# Fitting a minibinder to Ankyrin repeat domain-containing 45

The surface this minibinder covers on its target, Ankyrin repeat domain-containing 45 from Cyprinidae, spans helices and loops that mix nonpolar and charged side chains. The 64-residue binder meets it mainly through helix 3, with help from helix 1.

Target sequence, possibly a single domain: MWGQLDTLKTLVELNADFQAINFRGEKAVDVARRYGKLDCAEYLAWAEAKQSLQAFIQDVRDVIADPEKVQGKLSKEDKTVCINTCSAKSDWIHNTKNATIQDFSEQKKHLEDVLAPILLKLNTQCEN

Starting binder: SYDKLIAILEEIADENPDLKPEADELIKALEDLKSGGSGSSNMSIVDIIDGIIKLFDEVEKKSQ

A model of the two together, with the target as the first chain:
Amino acid sequence: MWGQLDTLKTLVELNADFQAINFRGEKAVDVARRYGKLDCAEYLAWAEAKQSLQAFIQDVRDVIADPEKVQGKLSKEDKTVCINTCSAKSDWIHNTKNATIQDFSEQKKHLEDVLAPILLKLNTQCEN
Amino acid sequence: SYDKLIAILEEIADENPDLKPEADELIKALEDLKSGGSGSSNMSIVDIIDGIIKLFDEVEKKSQ
């Protein structure tokens, strides 16, 4: 069974880049709002929030897996915290049936807060 | 999958000859994405979503 929303859901499942913008500076959410398609806009905003968390998880995983980015600056314990916290957030995404946009934002914030001191070790320059 | 989206758009083009140019443009853009973006399509993902919303609105109007 097809429709506007089902088509957009399929495109989201193909990992479309929701940070892309058109010549007007509009993201996909902004386009749906301009057409007055509130159901589509709500779905796209939800998908963007989910993708933002998933992308951050993947960025962390990529960094800690790359010896050139780590450069020996992370202890085994630091890497274990990164791996376990990222896995917990990934599991949360998989297991949470009715996550809201705010839920994704809160999970991303928590992940950022837990990992911030560890990720700062990877910056040899003064961060402040 | 991309194939599913393309099949839907092909069906719309077949059933709605007046919308075929719009549907074909979207199909081309999706085929380019399927091949990893190696095509010369000038449509971004936002342009594709814009076109999909517009196309489905036109189909809905015709079925009312």

All structures and binding outcomes here are computed, not measured. Each round makes substitutions in the template, the best design so far, which changes only when a variant improves on it.

## Round 1: I45F

With I45F, would the binder hold the target more firmly? Yes, far more firmly, by prediction.

On binder helix 3, Ile45 touches target Leu11 and Ala16. Phe45 keeps these and adds Val12, Asn15, Asp17, Phe18 and Ala28, suggesting that its broad ring fills a hollow that isoleucine leaves partly empty. This variant becomes the template.

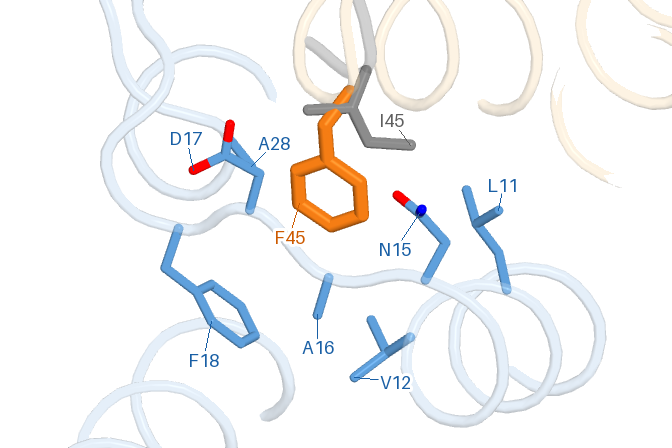
I45F amid target Leu11, Val12, Phe18 and Ala28, with the old side chain gray, the new one orange and target residues blue. Throughout, dashed lines are the polar contacts of just the one model drawn; the text counts only contacts that most of the models share.

## Round 2: F45H

Does the F45H variant outperform the template? No, its predicted binding is far weaker.

Of the phenylalanine's target partners, His45 retains only polar Asn15 and Asp17. A smaller, more polar ring probably suits the hollow's nonpolar lining poorly.

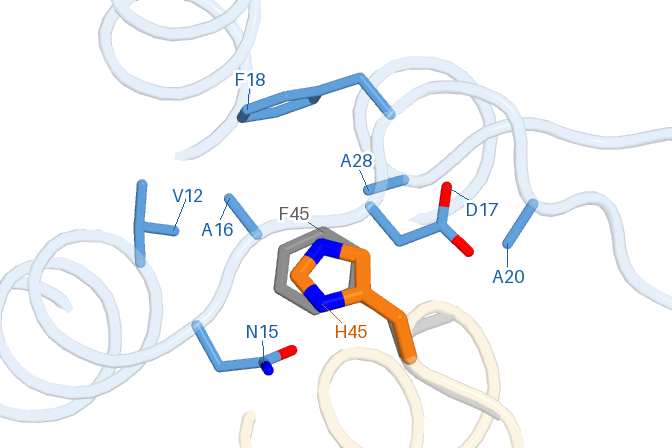
F45H with target Val12, Asn15, Asp17 and Phe18.

## Round 3: S1A, L5R and F56Y

Would one anticipate weaker binding with S1A, L5R and F56Y? No, comparable binding is predicted.

The binder's first residue remains peripheral. On helix 1, Arg5 trades target Trp2 and Leu11 for a salt bridge to Asp6, while Tyr56 on helix 3 adds a hydrogen bond to target Thr7. Polar gains may offset lost packing.

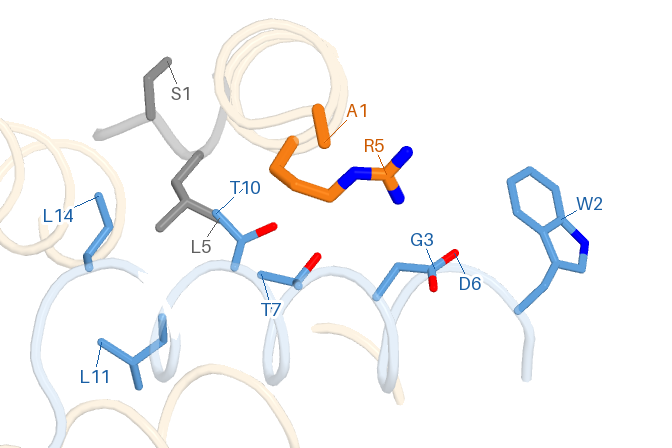
L5R and S1A with target Trp2, Asp6, Thr7 and Thr10.

## Round 4: L5P and S44N

How do L5P and S44N affect complex formation? It is predicted to be favored.

Binder Ser44, in the loop before helix 3, has no lasting contact, whereas Asn44 hydrogen-bonds to the backbone of target Ile21. Pro5 keeps target Trp2 and Thr10 but gives up Thr7 and Leu11. The new bond may anchor the loop, though neither substitution is tested alone. Both enter the template.

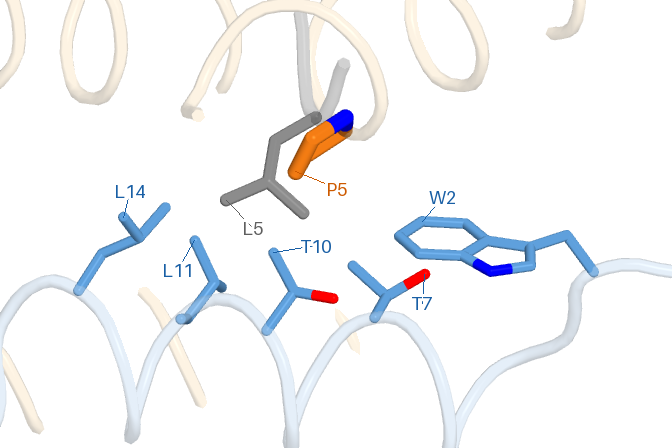
L5P with target Trp2, Thr7, Thr10 and Leu11.

## Round 5: K4Q, F45L and D47T

Are K4Q, F45L and D47T favorable or unfavorable for binding? Strongly unfavorable, as modelled.

Leu45 retains only target Asn15, and binder Gln4 loses the lysine's contact with target Trp2. Binder position 47 just grazes target Asn22 either way. An underfilled hollow is a plausible contributor.

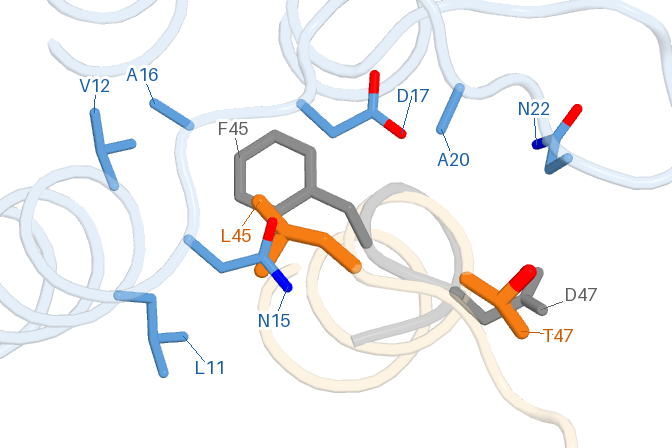
F45L and D47T with target Val12, Asn15, Asp17 and Asn22.

## Round 6: K4M, P5V and I53W

Do K4M, P5V and I53W bring about stronger binding? No, predicted binding weakens greatly.

Binder Met4 and Val5 both let go of target Trp2. On helix 3, Trp53 reaches target Val31, Lys37 and Cys40 but loses the backbone hydrogen bond to Gln4. Its bulk may shift the helix, since binder Phe45 and Ile49 also shed contacts.

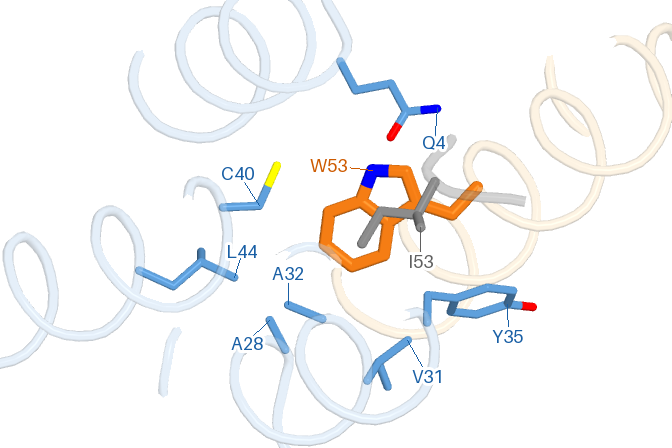
I53W with target Gln4, Val31, Tyr35 and Cys40.

## Round 7: F45Y, V46P and F56L

Would F45Y, V46P and F56L give a firmer hold? No, the computed hold is less firm.

Tyr45 exchanges target Val12 and Asn15 for Leu11, Pro46 loses target Ala28, and Leu56 keeps target Gln4 without Gly3 or Thr7. An added hydroxyl and reduced packing could each cost something.

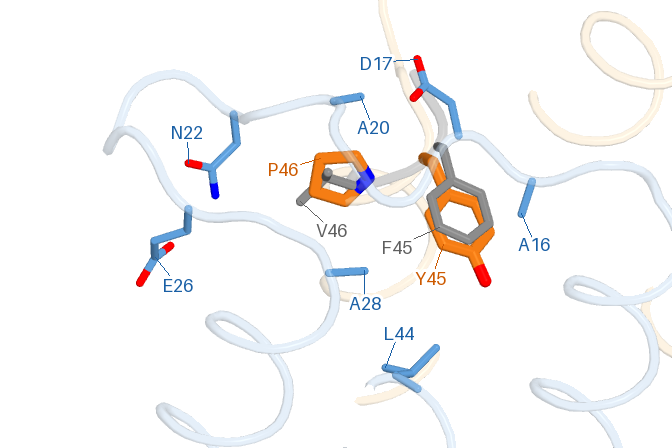
F45Y and V46P with target Ala16, Asp17, Asn22 and Ala28.

## Round 8: I8V, F45V and D50E

Is it correct that I8V, F45V and D50E improve on the template? No, the variant is predicted to underperform.

Binder Val8 still touches target Trp2, but Val45 reaches only Asn15 and Asp17, probably leaving the hollow vacant. On helix 3, Glu50 gains a salt bridge to target Arg24 and a hydrogen bond to Asn22, yet loses Tyr35 and approaches the like-charged Glu26.

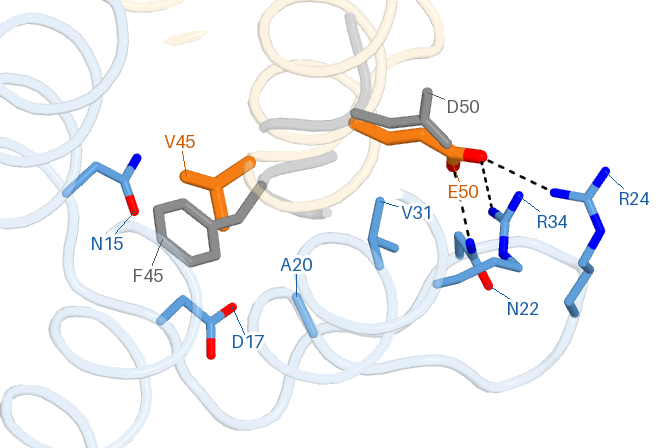
F45V and D50E with target Asn15, Asp17, Arg24 and Arg34.

## Round 9: K4W, I8W and L33H

Should K4W, I8W and L33H weaken binding? Yes, weaker binding is expected.

Trp4 spreads from target Trp2 onto Asp6, Thr7 and Thr10, and His33 on helix 2 hydrogen-bonds to target Asn15. However, binder Trp8 loses target Trp2, and the hydrogen bonds from binder Ile53 and Asp57 to target Gln4 disappear. The large rings may crowd this edge.

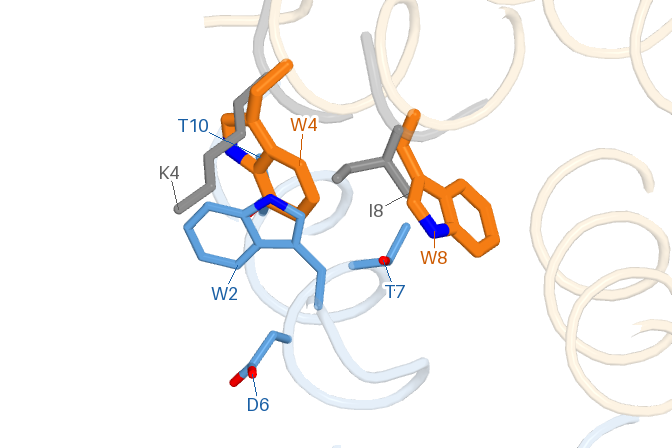
K4W and I8W with target Trp2, Asp6, Thr7 and Thr10.

## Round 10: D50E

What does D50E alone do to complex formation? It is predicted to leave it essentially unaffected.

Like Asp50, Glu50 rests against target Val31 and Tyr35, forms a salt bridge with Arg34 and hydrogen-bonds to Tyr35. The carboxylate apparently serves at either length.

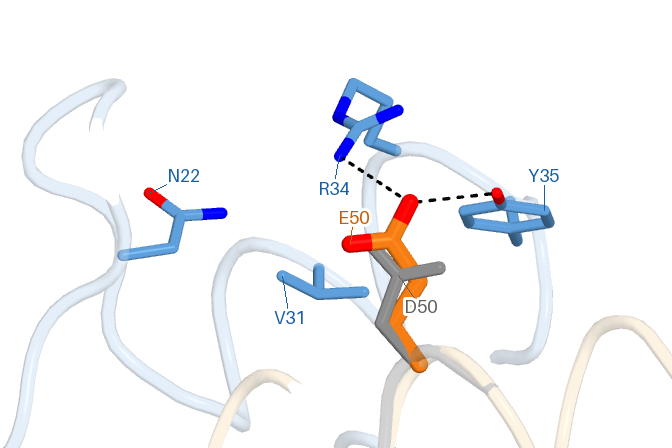
D50E with target Asn22, Val31, Arg34 and Tyr35.

## Round 11: V46I and D47E

Are V46I and D47E favorable for binding? No, they are predicted to be unfavorable.

Ile46 adds target Val31 to the valine's contacts, while Glu47 loses a faint touch on target Asn22. Binder Asn44 loses its hydrogen bond and Phae45 leaves target Ala28, so extra bulk may displace these neighbors.

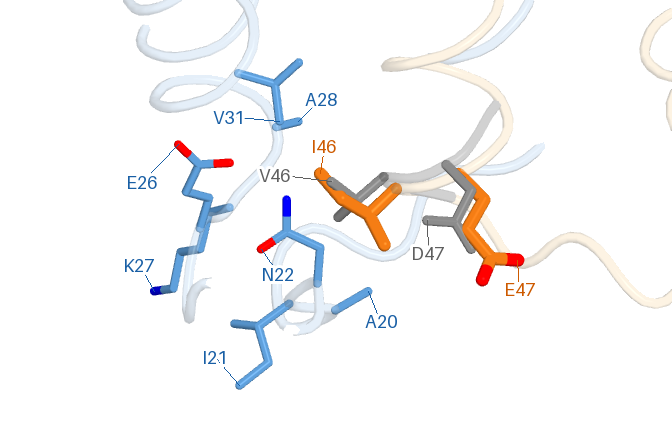
V46I and D47E with target Ile21, Asn22, Ala28 and Val31.

## Round 12: K54Y and F56S

Do K54Y and F56S strengthen binding? No, modelled binding roughly matches the template's.

On helix 3, Tyr54 lies against target Tyr35, as the lysine does. Ser56 gives up target Gly3 and Thr7 but hydrogen-bonds to Gln4, and binder Glu60 gains a salt bridge to target Lys37. These polar links may compensate for the missing phenylalanine ring.

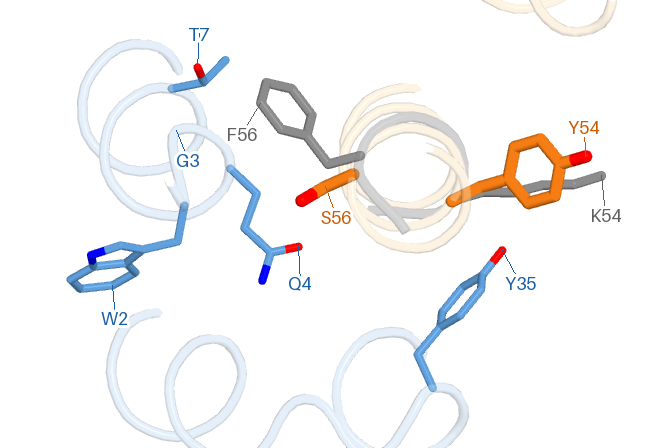
F56S and K54Y with target Gly3, Gln4, Thr7 and Tyr35.

## Round 13: L33M

Would the binder hold on more firmly with L33M? No, about as firmly as before, by prediction.

Leu33 only brushes target Asn15, whereas Met33 settles against it. Nonpolar contact with a polar loop residue probably adds little.

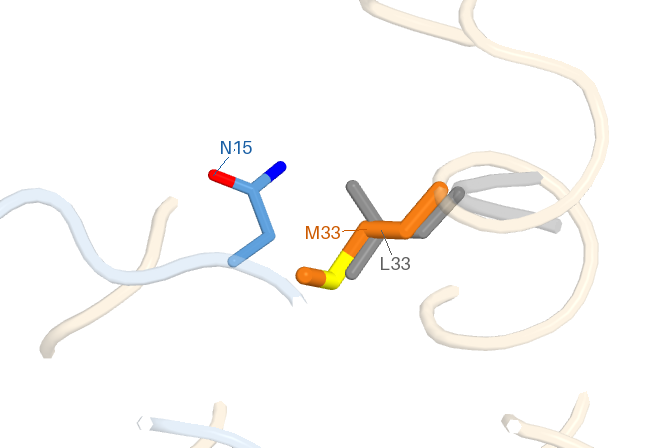
L33M with target Asn15.

## Round 14: S1N, F45R and I49L

Does the variant with S1N, F45R and I49L outperform the template? No, it is predicted to fall far short.

In the template, Ser1 is peripheral, Phe45 fills the hollow and Ile49 touches target Leu8 and Ala28. The variant cannot be placed reliably on the target, so its contacts offer no explanation. The cost of burying arginine's charge is one possibility.

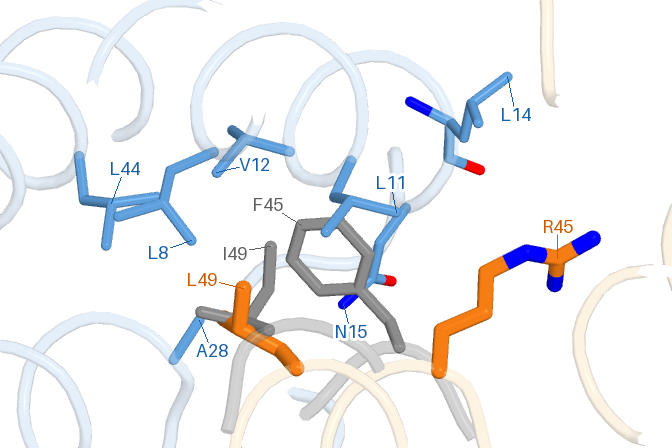
F45R and I49L with target Leu8, Leu11, Val12 and Ala28.

## Round 15: V46E

Would one anticipate weaker binding with V46E? Yes, much weaker binding is predicted.

Val46 nestles among target Ala20, Ile21, Asn22, Lys27 and Ala28. Glu46 keeps only Asn22, and neighboring Phe45 loses target Ala16, Asp17 and Ala28. This snug site seems ill suited to a longer, charged side chain.

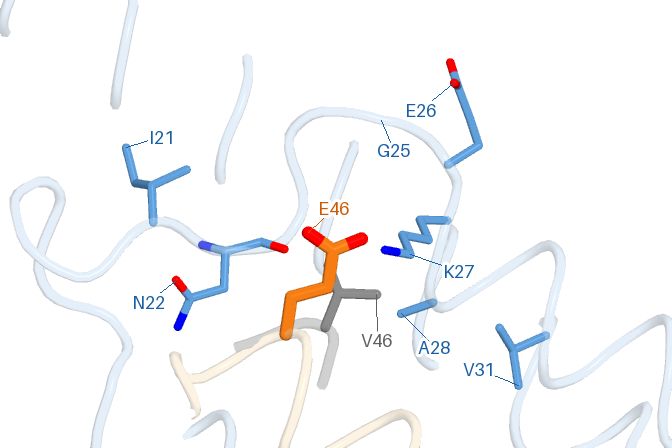
V46E with target Ile21, Asn22, Glu26 and Lys27.

## Round 16: F45W, I48A and D57Q

How do F45W, I48A and D57Q affect complex formation? It is predicted to be disfavored.

Trp45 keeps the phenylalanine's partners and adds a hydrogen bond to the backbone of target Asn15. Further along helix 3, Ala48 loses a light contact with target Leu11, and Gln57 forfeits the aspartate's salt bridge to target Lys37 and hydrogen bond to Gln4. Those losses could explain the result, leaving tryptophan's own effect uncertain.

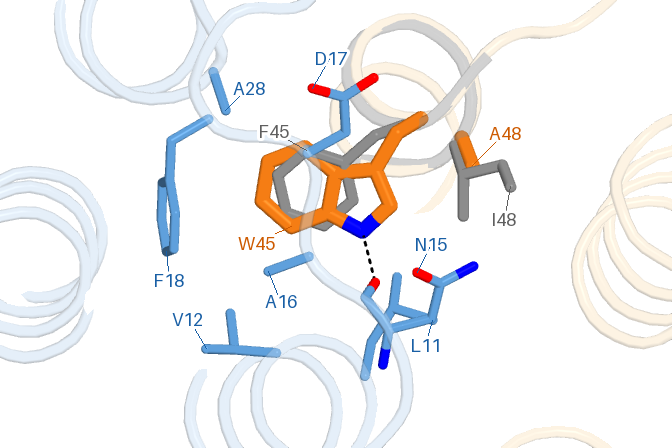
F45W and I48A with target Leu11, Asn15, Phe18 and Ala28.

## Round 17: L9F, D50E and K62A

Are L9F, D50E and K62A favorable or unfavorable for binding? Favorable, as modelled.

On helix 1, Leu9 has no lasting contact, but Phe9 reaches target Thr7, and binder Phe45, Ile48 and Ile49 regain target Leu11. Glu50 preserves the aspartate's interactions, and position 62 stays off the interface. Since D50E alone looks neutral, tighter packing around Phe9 is plausible, although its effect cannot be separated from the others. All three are carried forward.

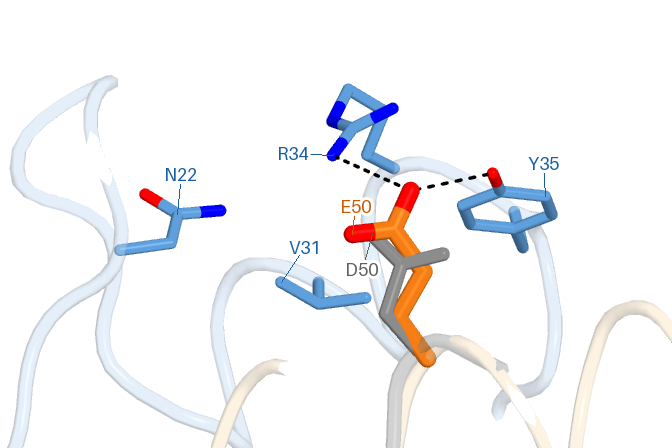
D50E beside target Val31, Arg34 and Tyr35.

## The resulting design

The best design carries L5P, L9F, S44N, I45F, D50E and K62A. It is predicted to bind far better than the starting binder, with a confidently modelled interface.

Final binder: SYDKPIAIFEEIADENPDLKPEADELIKALEDLKSGGSGSSNMNFVDIIEGIIKLFDEVEKASQ

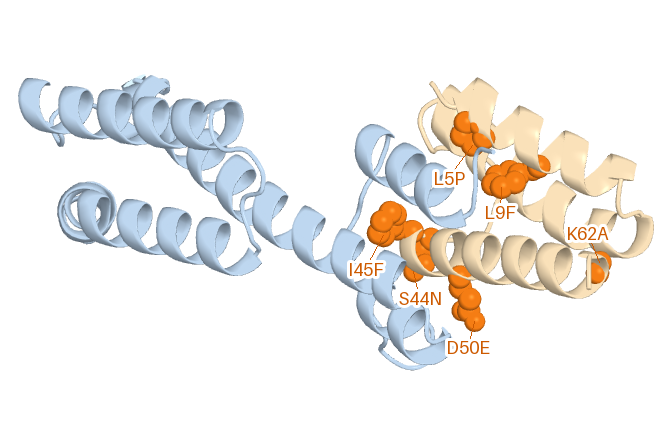
The whole final complex, with the target pale blue, the binder pale orange and side chains that differ from the start as orange spheres.

## What this target wants

The predictions favor an interface carried by binder helix 3. Phenylalanine at 45, in the hollow by target Val12, Phe18 and Ala28, has the clearest support, followed by compact, nonpolar valine at 46. Isoleucines at 49 and 53 continue the packing, while either acid at 50 and aspartate at 57 pair with target Arg34 and Lys37. Binder Asn44 and Phe9 add flanking contacts, though each is favored only as part of a combination. Binder positions 33, 54 and 56 tolerate some change.

The predictions argue against histidine at 45 and glutamate at 46. Less certainly, because the substitutions come in groups, they also discourage leucine, valine or arginine at 45, extra bulk at 8, 46 or 53, and removing the charge at 57.